The surface covered by the binder was a largely helical patch on a bacterial YCII-related domain-containing protein. It combined small and aliphatic side chains with acidic and basic ones, so both shape and charge had to be considered.

Target sequence: MSTVYIVILTYIKPLEEIDAAIPAHVEWLKKGYAEGIFLASGRRVPRNGGVILAKSESLASLEERLREDPFQRLKLATADIIPFEPSMKTERLANVF

The starting design, a helical minibinder of 92 residues: HLSDGEMEEIIEESFEQADELYEKVKAVAPQDKEYLQELKENIETLKSTYKDRTLSLEEMVIFSRDAVELLKEALKEAKEEKIARELGLHPN

Predicted starting complex, target first:
Amino acid sequence: MSTVYIVILTYIKPLEEIDAAIPAHVEWLKKGYAEGIFLASGRRVPRNGGVILAKSESLASLEERLREDPFQRLKLATADIIPFEPSMKTERLANVF
Amino acid sequence: HLSDGEMEEIIEESFEQADELYEKVKAVAPQDKEYLQELKENIETLKSTYKDRTLSLEEMVIFSRDAVELLKEALKEAKEEKIARELGLHPN
């Protein structure tokens, strides 16, 4: 059973500043998807941040990856990480985590 | 409605303004190397997005103006931190 991580991003700057960094943030996300670390991501509702669902070998590895997020490096958002061990999941997710 | 030429002018002027603001931030806070690097990389990503026409001109007008606002706030914060250090206050 492997650990899955919910990453909660919370914006700490006005949306105009967030928007300026979205293209760079998306490029960073694409690297995480390409490496198989990120499984899903999206905007929070209401739009006060984002959520990333990640499968990482460790919390420390995920924290290191998050430090490279343009939102973190530009001090635009905070990140909170919730590790959990999936014990119940729909059949369609059986090969995902 | 703005023409394509008018939008391109706004975008390019905004990038010039962002570059100028970046140099001012660098002059005020040269010690913040990682932050400066990310500010510069953010501007370069927007310029590349514009050159490649990855986004519409309407979107790029918005993003390029937002980049100017990001840099204005970065400069304001850098100046406030410099003044705080000179007065013996604790910078964040």

One part of the patch was a helical stretch of the target, running from the acidic E16, E17 and D19 into the nonpolar A20, A21, I22, P23, A24 and V26. Target R73 and L74 lay in another helix, and the loop residues K13, K75 and L76 completed the site. However reasonable they may seem, all the structures and binding effects described here were computed, not measured.

Each mutant was compared with the parent, meaning the best design up to that point, and only an improvement replaced it. The first parent was the starting design, which could not be placed reliably on the target.

With F63Y in place, predicted binding stayed about level. The change added a hydroxyl group to an aromatic ring in the binder's third helix, leaving its shape nearly intact. Neither version had a dependable position on the target, so no partner could be assigned to the hydroxyl, and the parent kept F63.

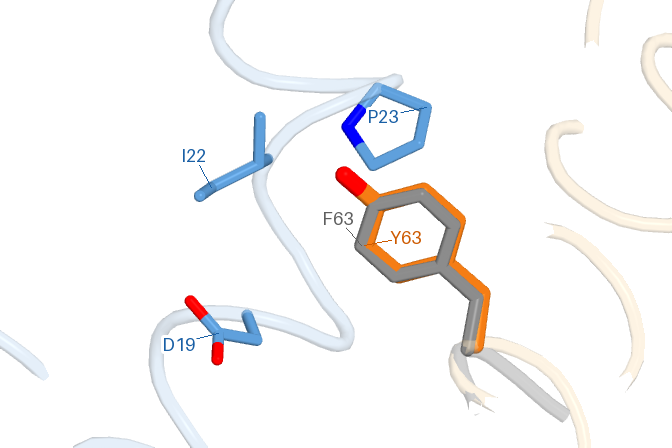
The F63Y change, with the old side chain in gray, the new one in orange, and target D19, I22 and P23 in blue. In every panel, a dashed line is a polar contact in that particular model; only those that persist from model to model count as bonds in the text.

When T49W was made, the parent was predicted to remain the better binder. A small polar residue in the binder's second helix had given way to the largest aromatic side chain. Tryptophan can bury much surface where there is room for it, but the mutant's binding geometry was uncertain, and no contact explained the loss.

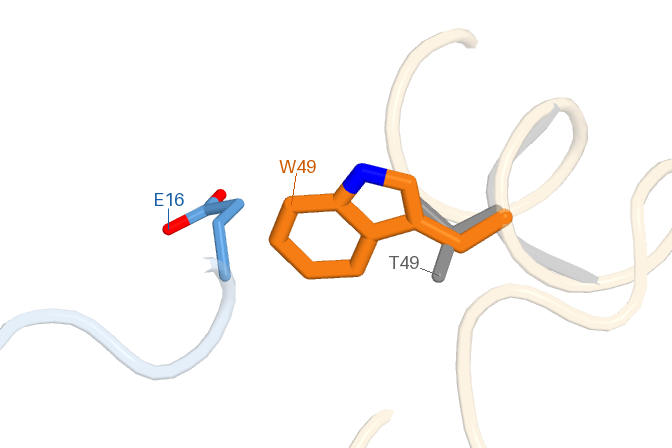
T49W and target E16, with the parent superimposed on the mutant's pose.

E38L, applied to the same parent, yielded a looser binder in the model. Leucine removed a negative charge from the binder's second helix while retaining considerable bulk. There were no trustworthy contacts to compare, but the result suggested that making this position hydrophobic was not sufficient in itself.

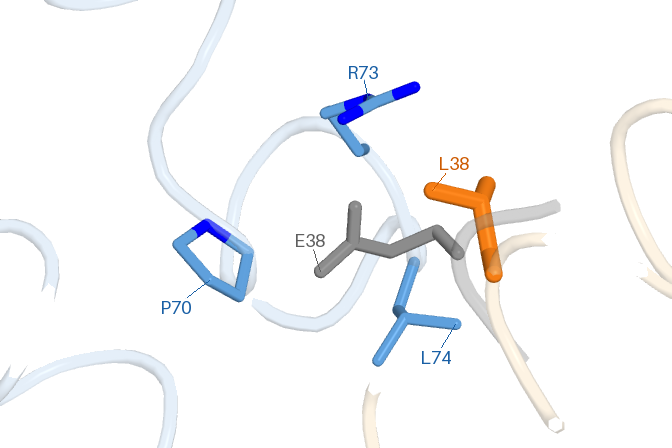
E38L shown with target P70, R73 and L74.

Engineered into the parent, E77L loosened predicted binding. This was the same exchange of carboxylate for hydrocarbon, now in the binder's third helix. Such a change gives up a well-solvated group and generally pays only if the leucine becomes buried. With both complexes poorly defined, the cause here remained open.

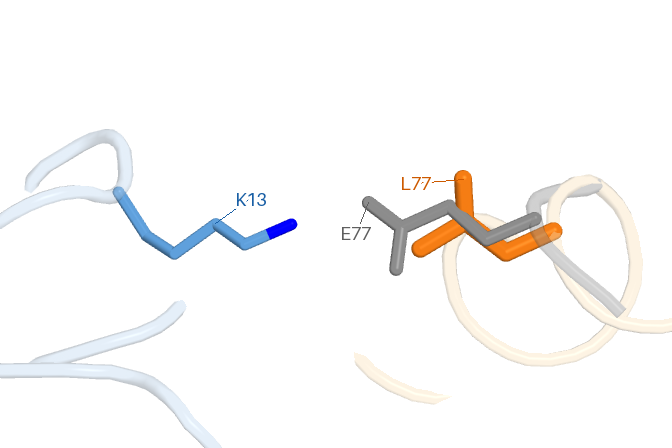
E77L shown with target K13.

Next T45I was examined, and computed binding was essentially unaffected. Isoleucine kept the branched shape of threonine in the binder's second helix but lacked its hydroxyl. Unlike the parent, this mutant took up a well-defined position, with I45 resting against target P23, A24 and E27. A clearer geometry did not amount to a better design, however, and the change was not carried forward.

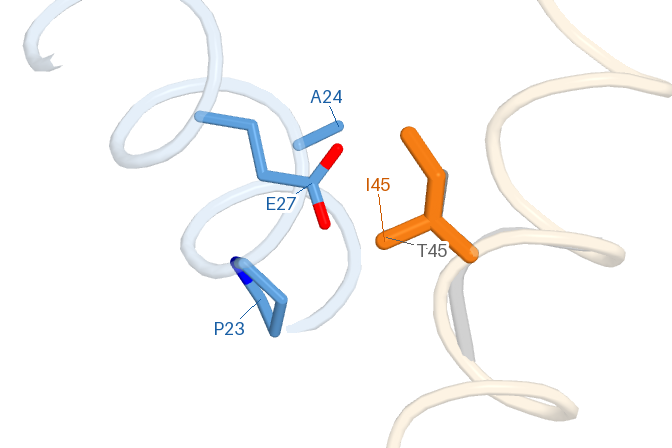
T45I shown with target P23, A24 and E27.

In silico, D66E was expected to lower affinity. It lengthened an acidic side chain in the binder's third helix by one methylene group and preserved the charge. The longer reach evidently did not help, although neither complex was defined well enough to show why.

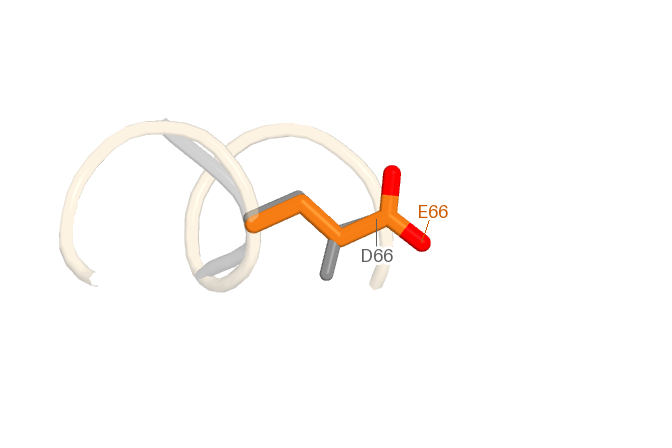
The D66E side chains, with the parent superimposed on the mutant's pose.

With Y35V in place, predicted binding fell. The binder's second helix lost a broad aromatic ring and gained a short, beta-branched residue, a type that helices accommodate relatively poorly. Lost surface or a less stable helix might have been responsible, but there were no reliable contacts to distinguish the two.

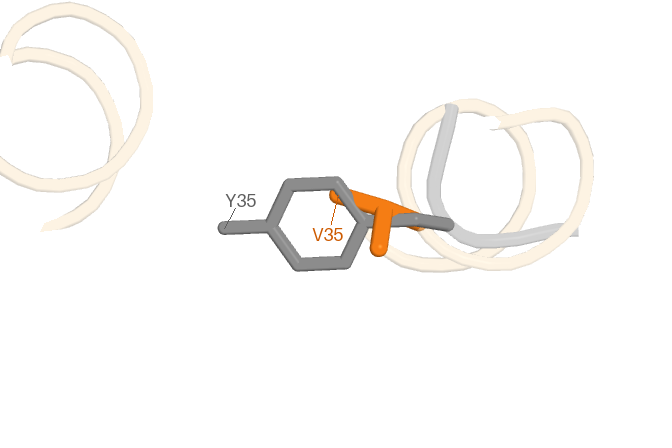
The Y35V side chains, with the parent overlaid on the mutant's pose.

When E34L was introduced, the parent again came out as the better predicted binder. The change replaced an acid in the binder's second helix with a nonpolar side chain. The mutant found no settled position on the target, so the loss could not be traced to a particular interaction.

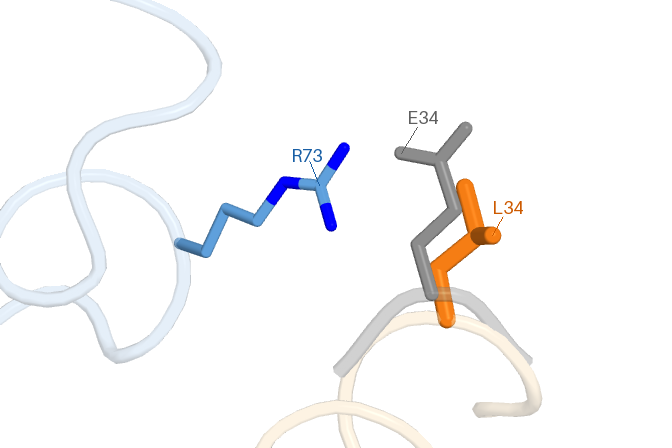
E34L shown with target R73.

T45W, applied to this parent, yielded a binder modelled as looser. Whereas isoleucine at the same site in the second helix had given a defined complex, tryptophan left the placement unresolved. Since both residues are hydrophobic, the comparison pointed to the size or shape of the indole ring as the likely difficulty.

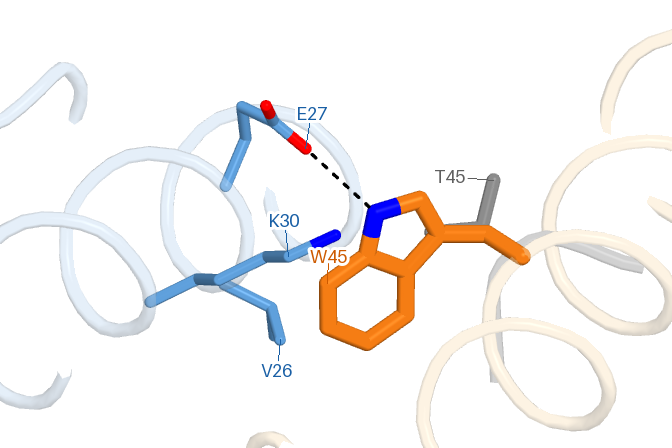
T45W and target V26, E27 and K30, with the parent superimposed on the mutant's pose.

Built into the parent, E34D roughly preserved predicted binding. Aspartate shortened the side chain but kept its charge, and the binding geometry remained uncertain. Set beside the loss with leucine, this suggested that an acidic or polar group mattered more than exact length at binder position 34. The parent retained its glutamate.

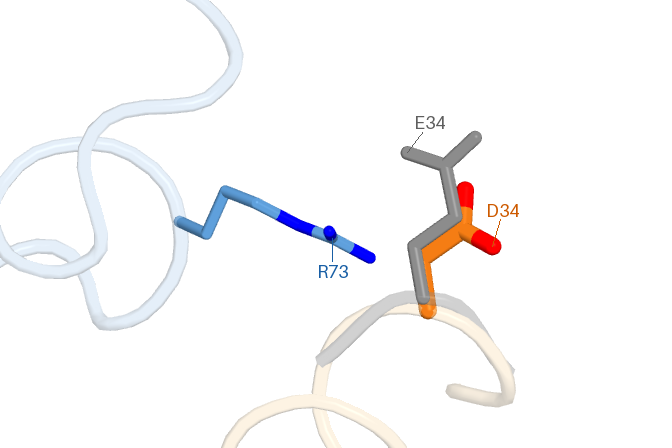
E34D shown with target R73.

N42R was then examined, and it diminished computed binding. A compact, neutral amide in the binder's second helix became a long, positively charged side chain. Either the length or the charge could have been unfavorable, and without a credible model of either complex the two could not be separated.

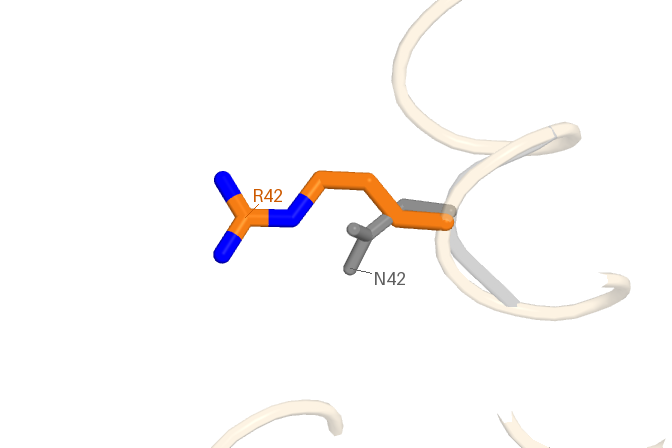
The N42R side chains, with the parent overlaid on the mutant's pose.

In silico, F63I lowered the expected affinity. The site in the binder's third helix stayed hydrophobic but lost its flat ring. No dependable contacts were available, yet tyrosine had been tolerated where isoleucine was not, which suggested a preference for an aromatic side chain.

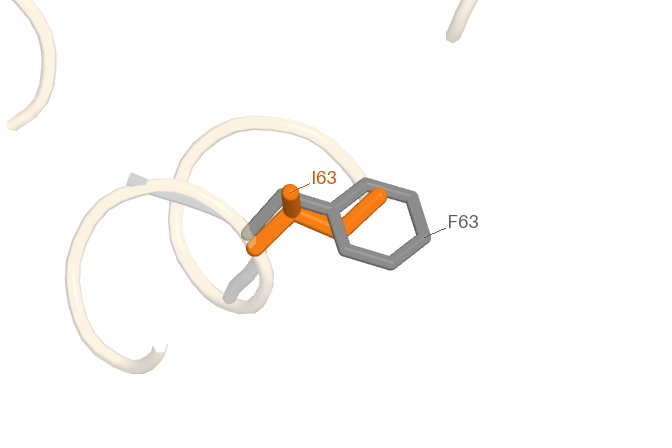
The F63I side chains, with the parent superimposed on the mutant's pose.

With N42H in place, modelled binding fell. Histidine, like asparagine, can donate and accept hydrogen bonds, but it does so from a bulkier, rigid ring. The complex was again ill defined. Because two larger polar residues had now fared worse, binder position 42 appeared to favor the dimensions of the small amide.

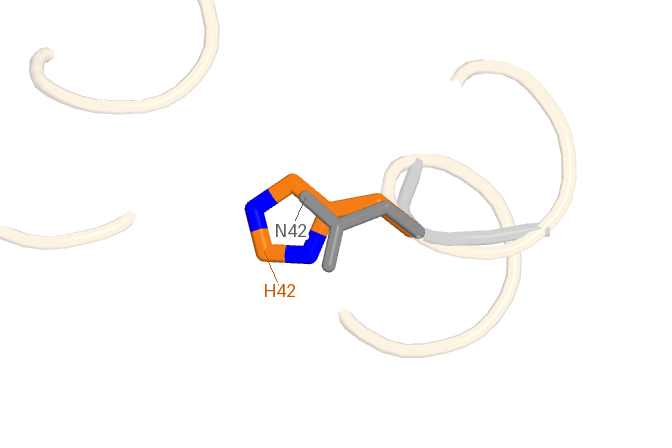
The N42H side chains, with the parent overlaid on the mutant's pose.

When E73N was made, the mutant was predicted to outperform the parent. It also adopted a definite position on the target, which the parent had lacked. N73, in the binder's third helix, lay against target E17 and formed a hydrogen bond with it. A glutamate in that arrangement would have brought one negative charge toward another, whereas asparagine is neutral and can donate a hydrogen bond. Relief of repulsion, the new bond or both could therefore have contributed. The E73N mutant became the parent.

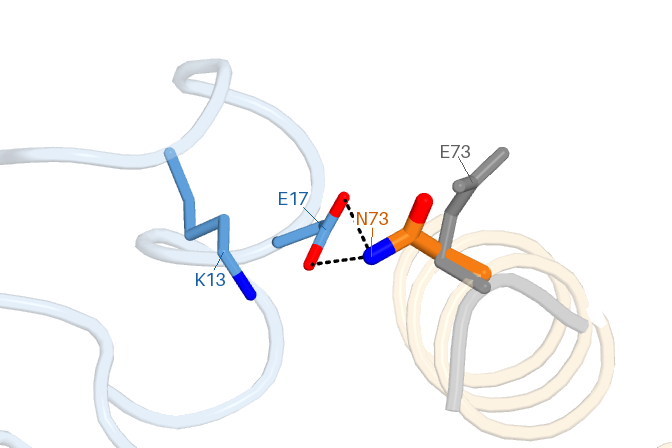
E73N shown with target K13 and E17.

E38A, applied to this new parent, yielded a far tighter predicted binder. In the binder's second helix, E38 had contacted target P70, R73 and L74 and formed a salt bridge with that arginine. Alanine kept the contacts with target R73 and L74 but gave up the rest. Meanwhile, binder E41 took over as the salt-bridge partner of target R73, and binder Y35 came against target K75.

A plausible reading was that a methyl group let the surfaces fit more closely while a neighboring acid supplied the charge pairing. This would also account for the poor result with the bulkier leucine, although that change had been made in a different parent. The loss of a salt bridge thus had to be judged together with the response of the residues around it. E38A was carried forward with E73N.

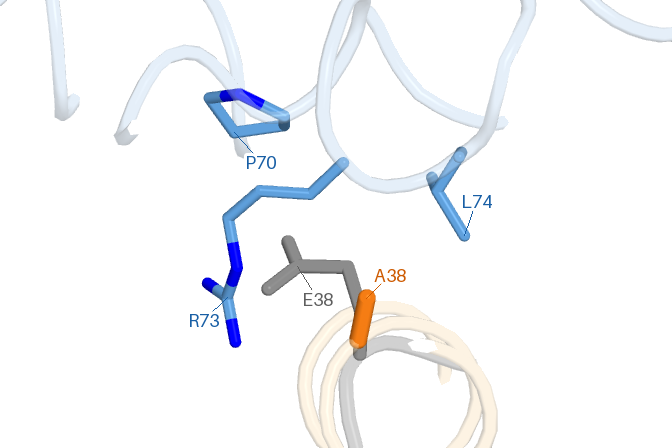
E38A shown with target P70, R73 and L74.

Engineered into that double mutant, L55Y tightened predicted binding. L55, in a binder loop, had made no consistent contact with the target, whereas the tyrosine reached target P23. Aromatic rings often stack favorably against proline, which offered a likely reason for the gain. The third helix also made new contacts, binder F63 with target I22 and binder D66 with target D19, so part of the benefit may have come from an adjustment of the wider interface. L55Y joined the parent.

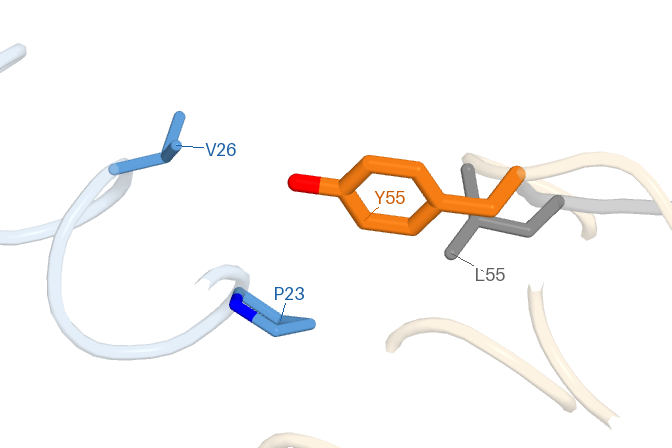
L55Y shown with target P23 and V26.

T45W was examined again, now in the triple mutant, and it sharply diminished computed binding. In the parent, binder T45 sat against target P23 and A24, but with tryptophan there the binder could no longer be placed with any assurance. Proline and alanine have compact side chains that cannot swing aside, so the indole probably had too little room. That interpretation fitted both the earlier loss with tryptophan and the tolerance of the smaller isoleucine. T45 was retained.

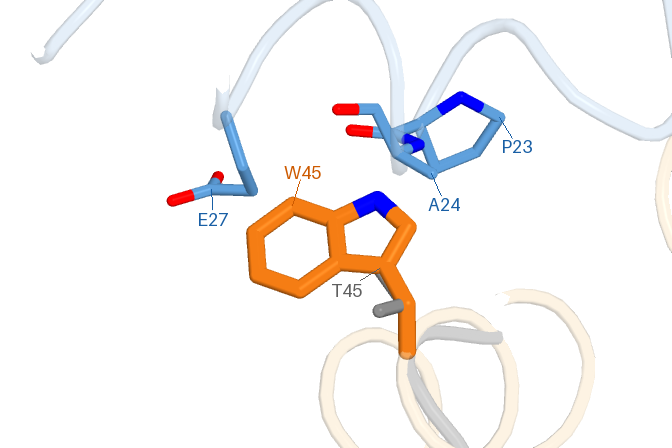
T45W and target P23, A24 and E27, with the mutant superimposed on the parent's pose.

In silico, D66G was expected to raise affinity. D66, in the binder's third helix, had pressed against target E16, D19 and A20, with its negative charge close to that of D19. Glycine only grazed target E16, E17 and A20. Elsewhere, binder I62 gained a contact with target D19, binder L70 exchanged target A20 for L76, and binder N73 lost its hydrogen bond to target E17 while remaining in contact with it.

Glycine usually destabilizes a helix, so removing the repulsion, and perhaps some crowding, presumably outweighed that cost. The earlier loss with D66E, which kept the charge and added bulk, agreed with this inference. The result also suggested that the hydrogen bond from binder N73 was dispensable, at least in this setting. D66G was kept.

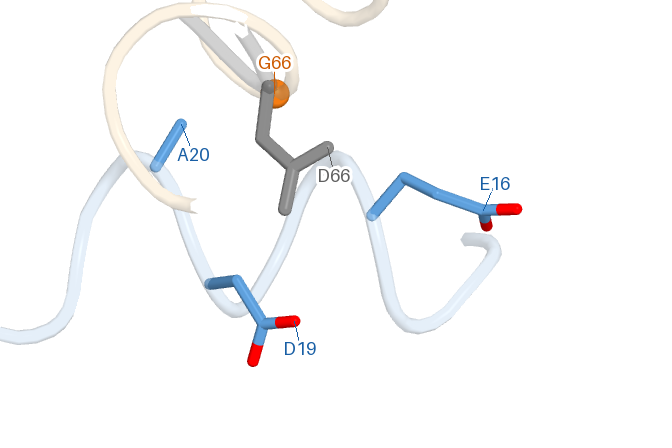
D66G shown with target E16, D19 and A20.

The best design overall combined E38A, L55Y, D66G and E73N. It had a well-defined modelled interface and was predicted to bind far better than the starting design.

Final sequence: HLSDGEMEEIIEESFEQADELYEKVKAVAPQDKEYLQALKENIETLKSTYKDRTYSLEEMVIFSRGAVELLKNALKEAKEEKIARELGLHPN

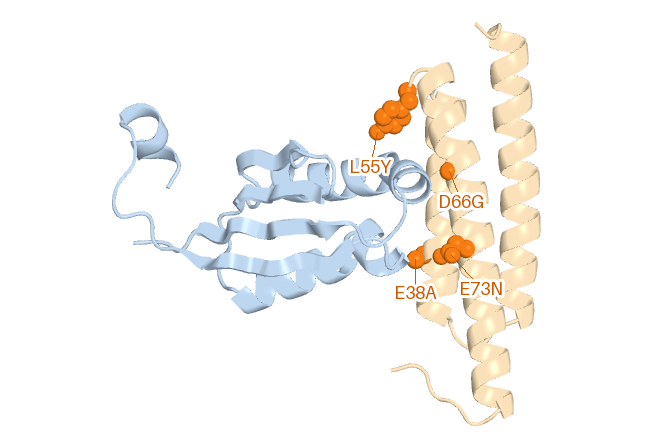
The whole final complex, with the target in pale blue, the binder in pale orange, and the side chains that differ from the start as orange spheres.

Taken together, the predictions favored a binder that covered the target's nonpolar residues with closely fitting side chains. Target P23 was a focus, met by binder T45, L46, Y55 and F63, with the last also touching target D19 and I22. Aromatic rings were preferred to the aliphatic alternatives at binder positions 55 and 63, while position 45 suited a modest side chain such as threonine or isoleucine. A second cluster surrounded target L74 and comprised binder Y35, A38, L39 and N42. There the predictions favored a ring at 35, a small residue at 38 and asparagine at 42, which formed a hydrogen bond to the backbone of target A20. Binder E41 paired with target R73, and binder I62 and L70 added packing along the third helix, although these three, like L39 and L46, were never varied.

Opposite target E16, E17 and D19, the predictions favored small, uncharged residues, namely glycine at binder position 66 and asparagine at 73. They argued against acids at those two positions, against larger side chains at 38 and 42, against tryptophan at 45 or 49, and against replacing the binder's glutamates at 34 or 77 with leucine.